Nanobody variants against a putative ribosomal protein N-acetyltransferase

The target is a putative ribosomal protein N-acetyltransferase from Bacillales.

Target sequence: MQKFAAGNGFEAGIWHRGQLAGVIGIHYIDRVNRKTSIGYWLGESFQGMGLMTKACKACIDYLLVEQGMNRVEIRCAVENQRSRAIPERLGFTNEGTIRDAEWLYDHFVDHVVYGMLAREWKKCE

Starting nanobody, numbered sequentially along the chain: EVQLLESGGGEVQPGGSLRLSCAASGFTFSSYSMHWYRQAPGKQREWVSTIFTSGNTHYAESVKGRFTISRDNAKNTLYLQMSSLRAEDTAVYYCARLSSGPVMRLVWGQGTLVTVKP

Predicted structure:
Amino acid sequence: MQKFAAGNGFEAGIWHRGQLAGVIGIHYIDRVNRKTSIGYWLGESFQGMGLMTKACKACIDYLLVEQGMNRVEIRCAVENQRSRAIPERLGFTNEGTIRDAEWLYDHFVDHVVYGMLAREWKKCE
Amino acid sequence: EVQLLESGGGEVQPGGSLRLSCAASGFTFSSYSMHWYRQAPGKQREWVSTIFTSGNTHYAESVKGRFTISRDNAKNTLYLQMSSLRAEDTAVYYCARLSSGPVMRLVWGQGTLVTVKP
């Protein structure tokens, strides 16, 4: 697994055997309120290997433990069970649904919001 | 409305060259990493190459040294220069970008067919 340096995208590639398996990114860092949000995408061929869970865990460790953030947010499309499984597996709290949160091609998509707090993350170590 | 329109595909002999183009609209092109994928008949779509906003490029091992990804931000266009083409390079080639917003998705173009005749 490789990351590229944070810069103009706050994105890192997830590499498996020289292939781009997915991308994980930091959407924003709010240092005043000590909160941040991450997103990810994993290629269909790389599902079920634990790759994104490991990448998310590493990113969350960096944000909550090393960078002193208090809160990490993950949003998923409500219907995307594979995407939702990651924050659920990592112990995030389901904080509710934002209806019609995203216009996708020709229809609206609801987003579920997952949150993790630093004190919750550190307790699970 | 993000749109990605690939062109430049066609038939070519082994050892030949083609240049693919992807015209992008509906987003700030220079702010996003861009990708090429391909799908051979009966196979899963596979990653070919990536160019990051930094200009850094990456290639699948099967195409390294033969393909060159590039972008022209002024023209909102992504390119794939293919040389030393082989039969196994026959596929529909897709331009892709990660979607903006809190949920990441790849947004695909329609694809352009490259056929390398045996």

Every structure here, and every gain, loss or lack of change, is computed rather than measured.

1. The first swap is P102L, in CDR3, where the proline rests against target Arg75 and hydrogen-bonds through its backbone to target His27. Predicted affinity is essentially unchanged, so the starting design remains the parent, the best so far. Leucine keeps both contacts and adds packing against His27, apparently to little effect.

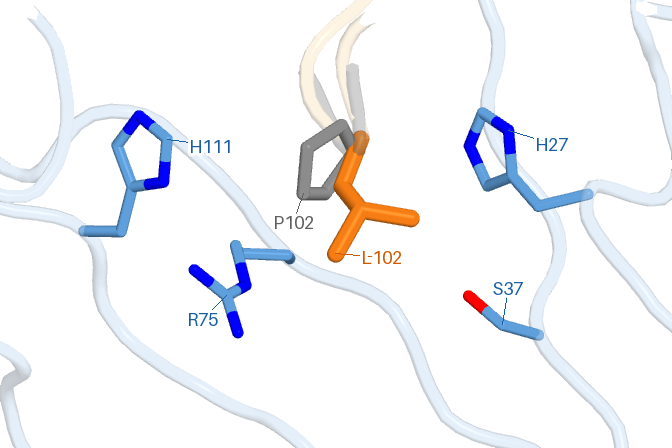
P102L beside target His27, Arg75 and His111, with the old side chain gray, the new one orange and target residues blue. Dashes in these pictures mark polar contacts in a single prediction; only those that persist from model to model count as bonds in the text.

2. R105H replaces a CDR3 arginine that forms a salt bridge with target Glu102 and lies against target Leu104. The modelled complex is about as stable as before, and the parent stays. Histidine loses the bridge but still touches the leucine, suggesting that packing may matter more here than charge.

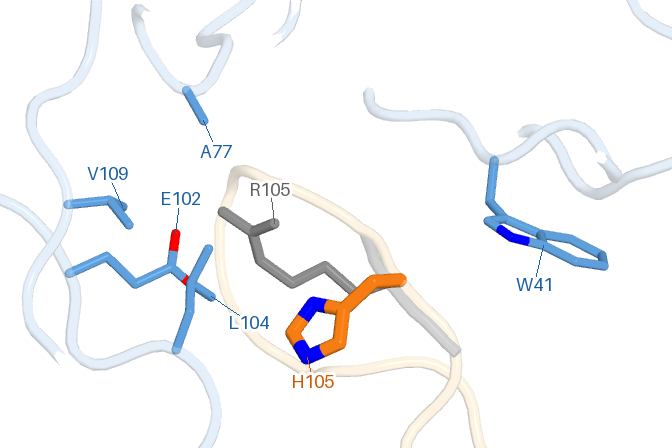
R105H with target Trp41, Glu102 and Leu104.

3. In T50V/G101H/M104K, binder Thr50 and Gly101 only graze target Leu20 and His27 respectively, while binder Met104 sits against target His27, Gly39 and Tyr40. Predicted affinity falls, and the swaps are dropped. Val50 makes no lasting contact, His101 stays marginal, and Lys104 loses the His27 packing. Partly burying a charge could be the cost, though this step does not isolate it.

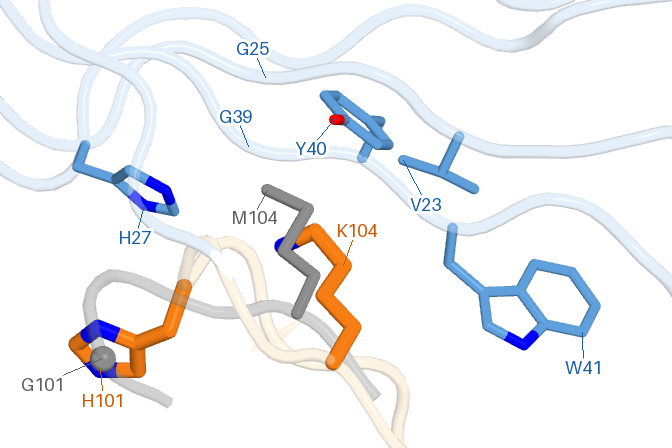
M104K and G101H near target His27, Gly39 and Tyr40.

4. H58L/V103E/R105Y changes binder His58, which leans on target Trp15; Val103, tucked against target Arg75, Cys76 and His111; and the salt-bridging Arg105. The set is predicted to destabilize the complex severely and is discarded. The nanobody can no longer be placed reliably, so no contact explains the loss.

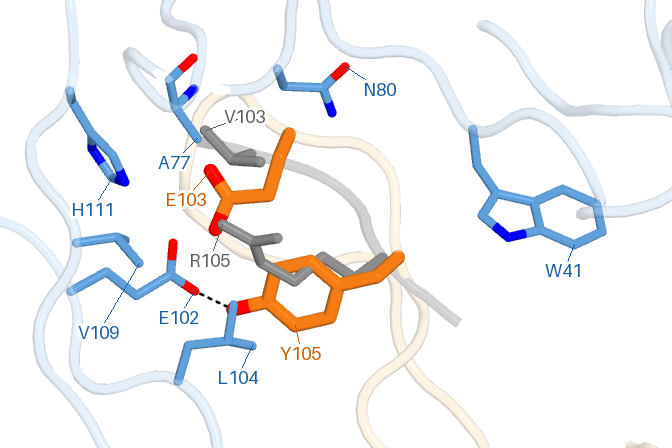
V103E and R105Y among target Ala77, Glu102, Leu104 and His111.

5. P102N/V103N/M104F rewrites the stretch of CDR3 that covers target His27, Arg75, Tyr40 and their neighbours. Predicted affinity falls sharply, and the parent stands. The binding geometry is uncertain, but polar asparagines and a rigid phenyl ring may be poor substitutes for these nonpolar, nonaromatic side chains.

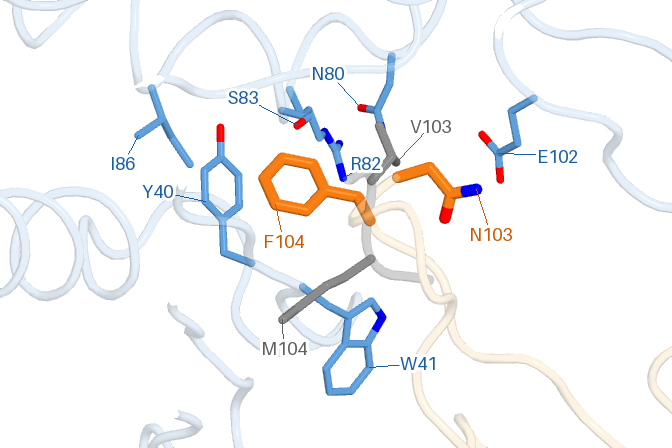
M104F and V103N, laid onto the parent's pose, with target Tyr40, Trp41 and Arg82.

6. Next comes S33D/F52Y/P102L. Binder Ser33 hydrogen-bonds to target Glu11, Phe52 rests on target Trp15, and Pro102 meets target His27 and Arg75. The combination is predicted to destabilize the complex and is not kept. Asp33 and Tyr52 give up those partners for target Phe4, which the aspartate only brushes, while binder Tyr37 and Gln44 pick up target Trp41 and Glu44. Leu102 behaves as in step 1, where it is neutral, so suspicion falls on the other swaps, perhaps through repulsion between Asp33 and Glu11.

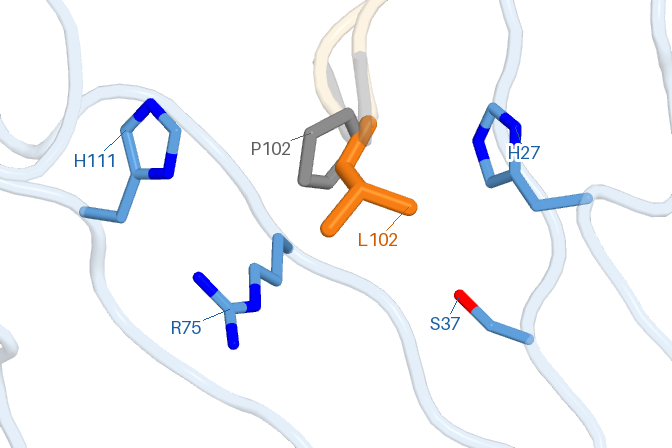
P102L with target His27, Ser37 and Arg75.

7. R105G removes the side chain that reaches target Glu102 and Leu104. A large fall in predicted affinity follows, leaving the parent in place. No dependable binding mode emerges. Since histidine is tolerated, lost packing or a floppier loop seems a likelier cause than lost charge alone.

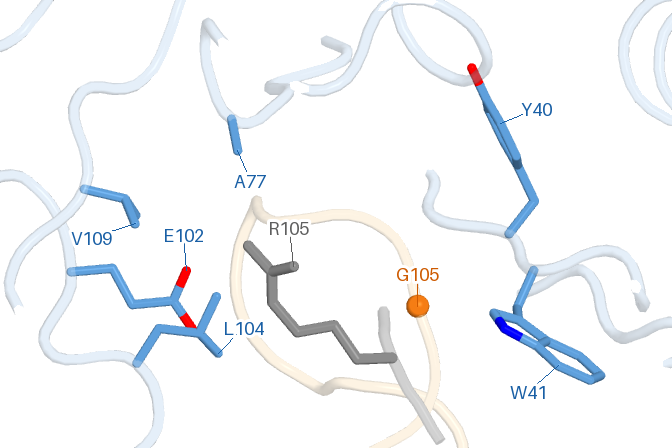
R105G near target Glu102, Leu104 and Val109.

8. S33N/T53N/M104I alters the binder's hydrogen-bond partners for target Glu11 and Asn8, along with the methionine on target His27, Gly39 and Tyr40. Together the swaps are predicted to destabilize the complex greatly, and none is retained. The model is too uncertain to show new contacts or single out a culprit.

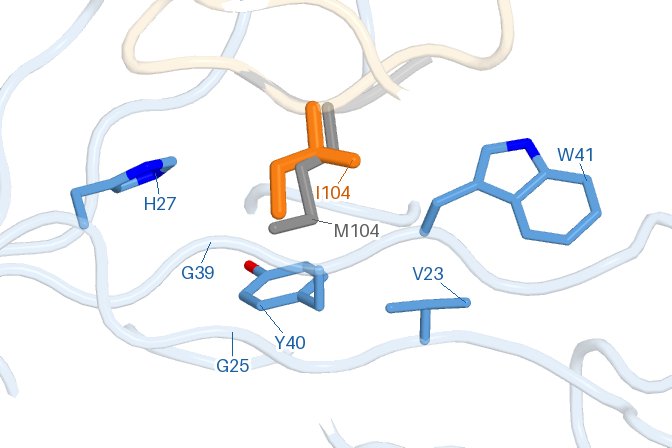
M104I beside target His27, Gly39 and Tyr40.

9. T53V/Y59L/M104L involves binder Thr53, hydrogen-bonded to target Asn8; Tyr59, which skims target Gly18; and again Met104. Predicted affinity rises, and this variant becomes the parent. Val53 loses the hydrogen bond, Leu59 remains peripheral, and binder Leu104 keeps target His27, Gly39 and Tyr40. Leucine may fill that site with less flexibility to surrender than methionine, but the contacts show no obvious gain, and the credit belongs to the set.

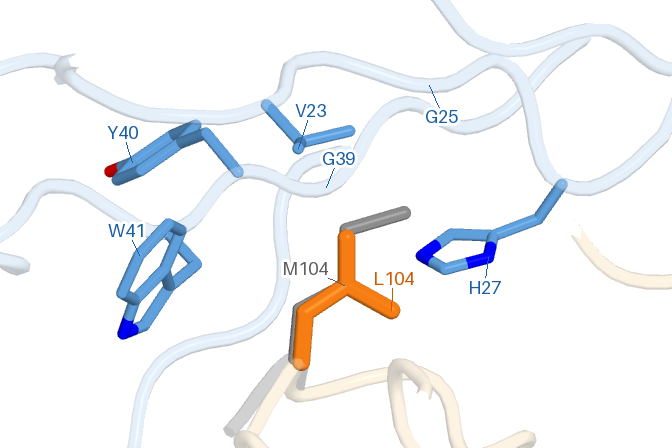
M104L with target His27, Gly39 and Tyr40.

10. P102Q returns to the proline on target His27 and Arg75. Predicted affinity falls steeply, so proline stays. Glutamine preserves both the backbone bond and the packing, while target Trp41 trades binder Leu98 for binder Tyr37. The local contacts do not explain so large a loss, although leucine's neutrality in the earlier parent hints at a preference for nonpolar side chains.

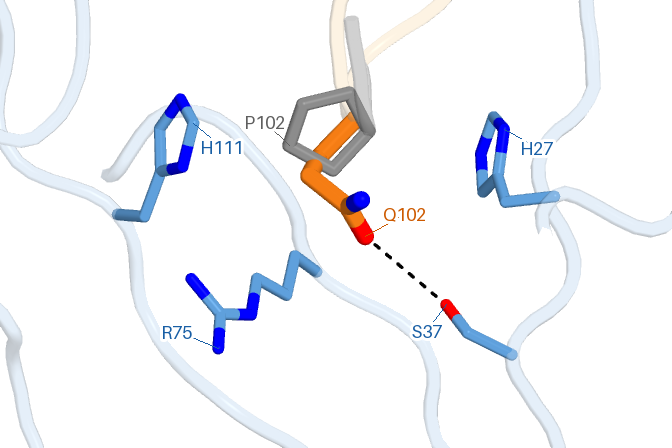
P102Q beside target His27, Arg75 and His111.

11. R105N puts a short amide where arginine meets target Glu102 and Leu104. The swap is predicted to destabilize the complex strongly and is set aside. There is no trustworthy pose to inspect, but asparagine, like glycine, may lack the reach and packing surface that arginine and histidine offer.

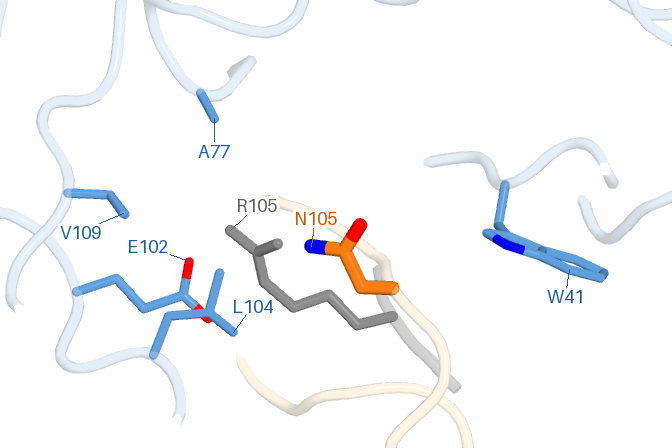
R105N with target Trp41, Glu102 and Leu104.

12. S31T/Y32F/L104P combines CDR1 and CDR3 swaps. Binder Ser31 just reaches target Ala5, Tyr32 has no stable partner, and binder Leu104 lies on target His27, Gly39 and Tyr40. Predicted affinity falls a long way, and the parent is unchanged. Neither new CDR1 residue holds the target, and Pro104 keeps the leucine's partners, so contacts say little. Proline might strain the loop backbone, though it is not tested alone.

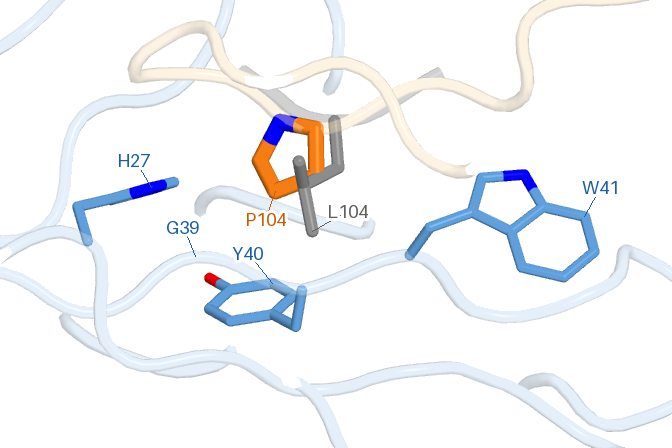
L104P against target His27, Gly39, Tyr40 and Trp41.

13. L106M changes the CDR3 leucine that rests on target Trp41. This swap is predicted to stabilize the complex substantially and joins the parent. Methionine has the same partner, so the gain presumably comes from fit: its unbranched chain and polarizable sulfur can settle closely against an indole ring.

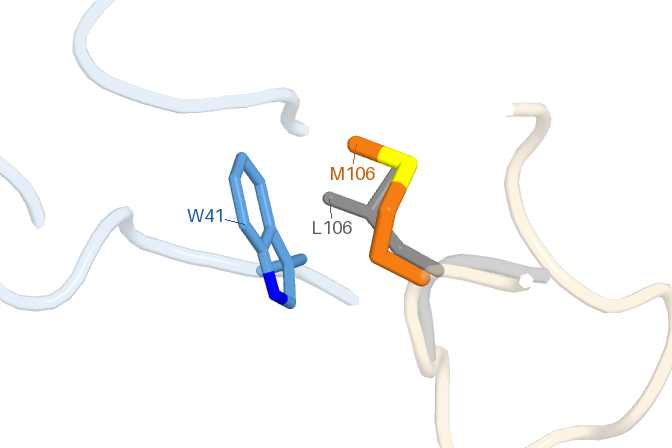
L106M beside target Trp41.

14. F52L/H58I/P102Q replaces both CDR2 rings that touch target Trp15, plus the proline at target His27 and Arg75. Predicted affinity falls heavily, and nothing is carried forward. The nanobody's placement is unresolved. P102Q is already very costly alone, so this step says little about the CDR2 swaps.

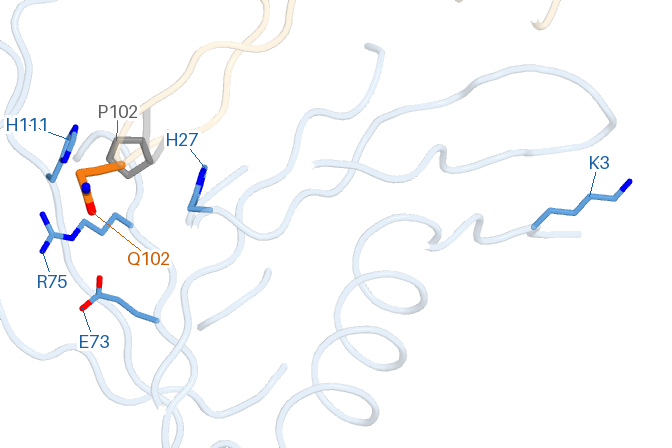
P102Q near target His27, Glu73 and Arg75.

15. F52W enlarges the CDR2 ring lying on target Trp15. Predicted affinity rises, and tryptophan enters the parent. It packs against target Glu11, Gly13 and Leu20 instead of Trp15. The broader ring probably covers more of the sheet, where Gly13 leaves room by having no side chain.

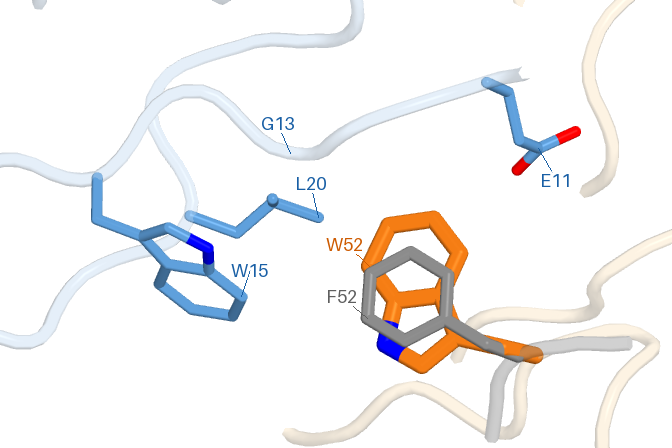
F52W among target Glu11, Gly13, Trp15 and Leu20.

16. T28A trims a CDR1 threonine that has no persistent contact with the target. Predicted affinity holds about level, and the parent keeps threonine. Alanine is equally unengaged, as fits a position outside the interface.

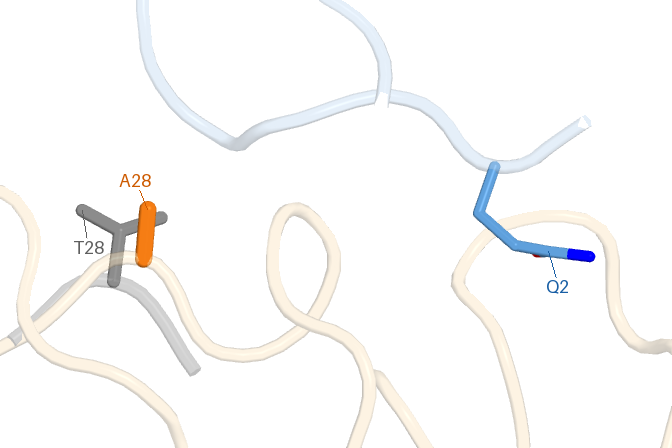
T28A with target Gln2.

The best design is the variant from step 15, carrying F52W/T53V/Y59L/M104L/L106M. Its interface is modelled with confidence, and its predicted affinity is far above that of the start.

Final sequence: EVQLLESGGGEVQPGGSLRLSCAASGFTFSSYSMHWYRQAPGKQREWVSTIWVSGNTHLAESVKGRFTISRDNAKNTLYLQMSSLRAEDTAVYYCARLSSGPVLRMVWGQGTLVTVKP

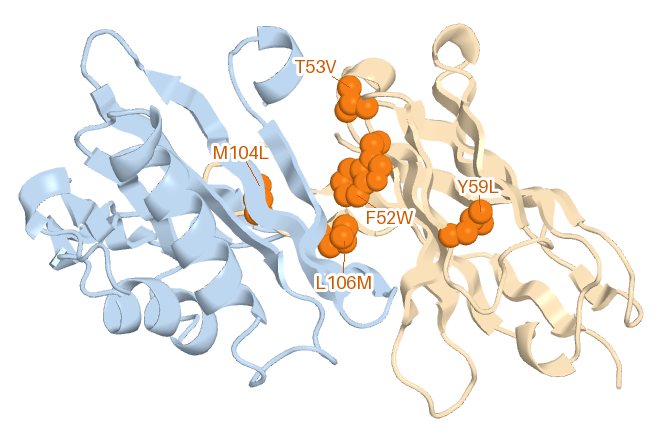
The whole final complex, with the target pale blue, the binder pale orange and side chains that differ from the start as orange spheres.

The predictions favor a largely nonpolar CDR3 laid across the target's strands. Binder Pro102 and Val103 cover target Arg75, with a backbone hydrogen bond from the proline to target His27. Binder Leu104 fits against target His27, Gly39 and Tyr40, and binder Leu98 and Met106 share target Trp41, methionine being much preferred to leucine at 106. Position 105 seems to need enough side chain to pack on target Leu104, with the salt bridge dispensable.

Outside CDR3, the models favor rings: binder Trp52 over target Gly13 and Leu20, and binder Trp47 and His58 on target Trp15, with binder Ser33 hydrogen-bonding to target Glu11 nearby. They argue directly against glutamine at binder position 102 and glycine or asparagine at 105. Aspartate at 33, polar residues at 103, and lysine, proline, isoleucine or phenylalanine at 104 also deserve caution, though these appear only in combination with other swaps.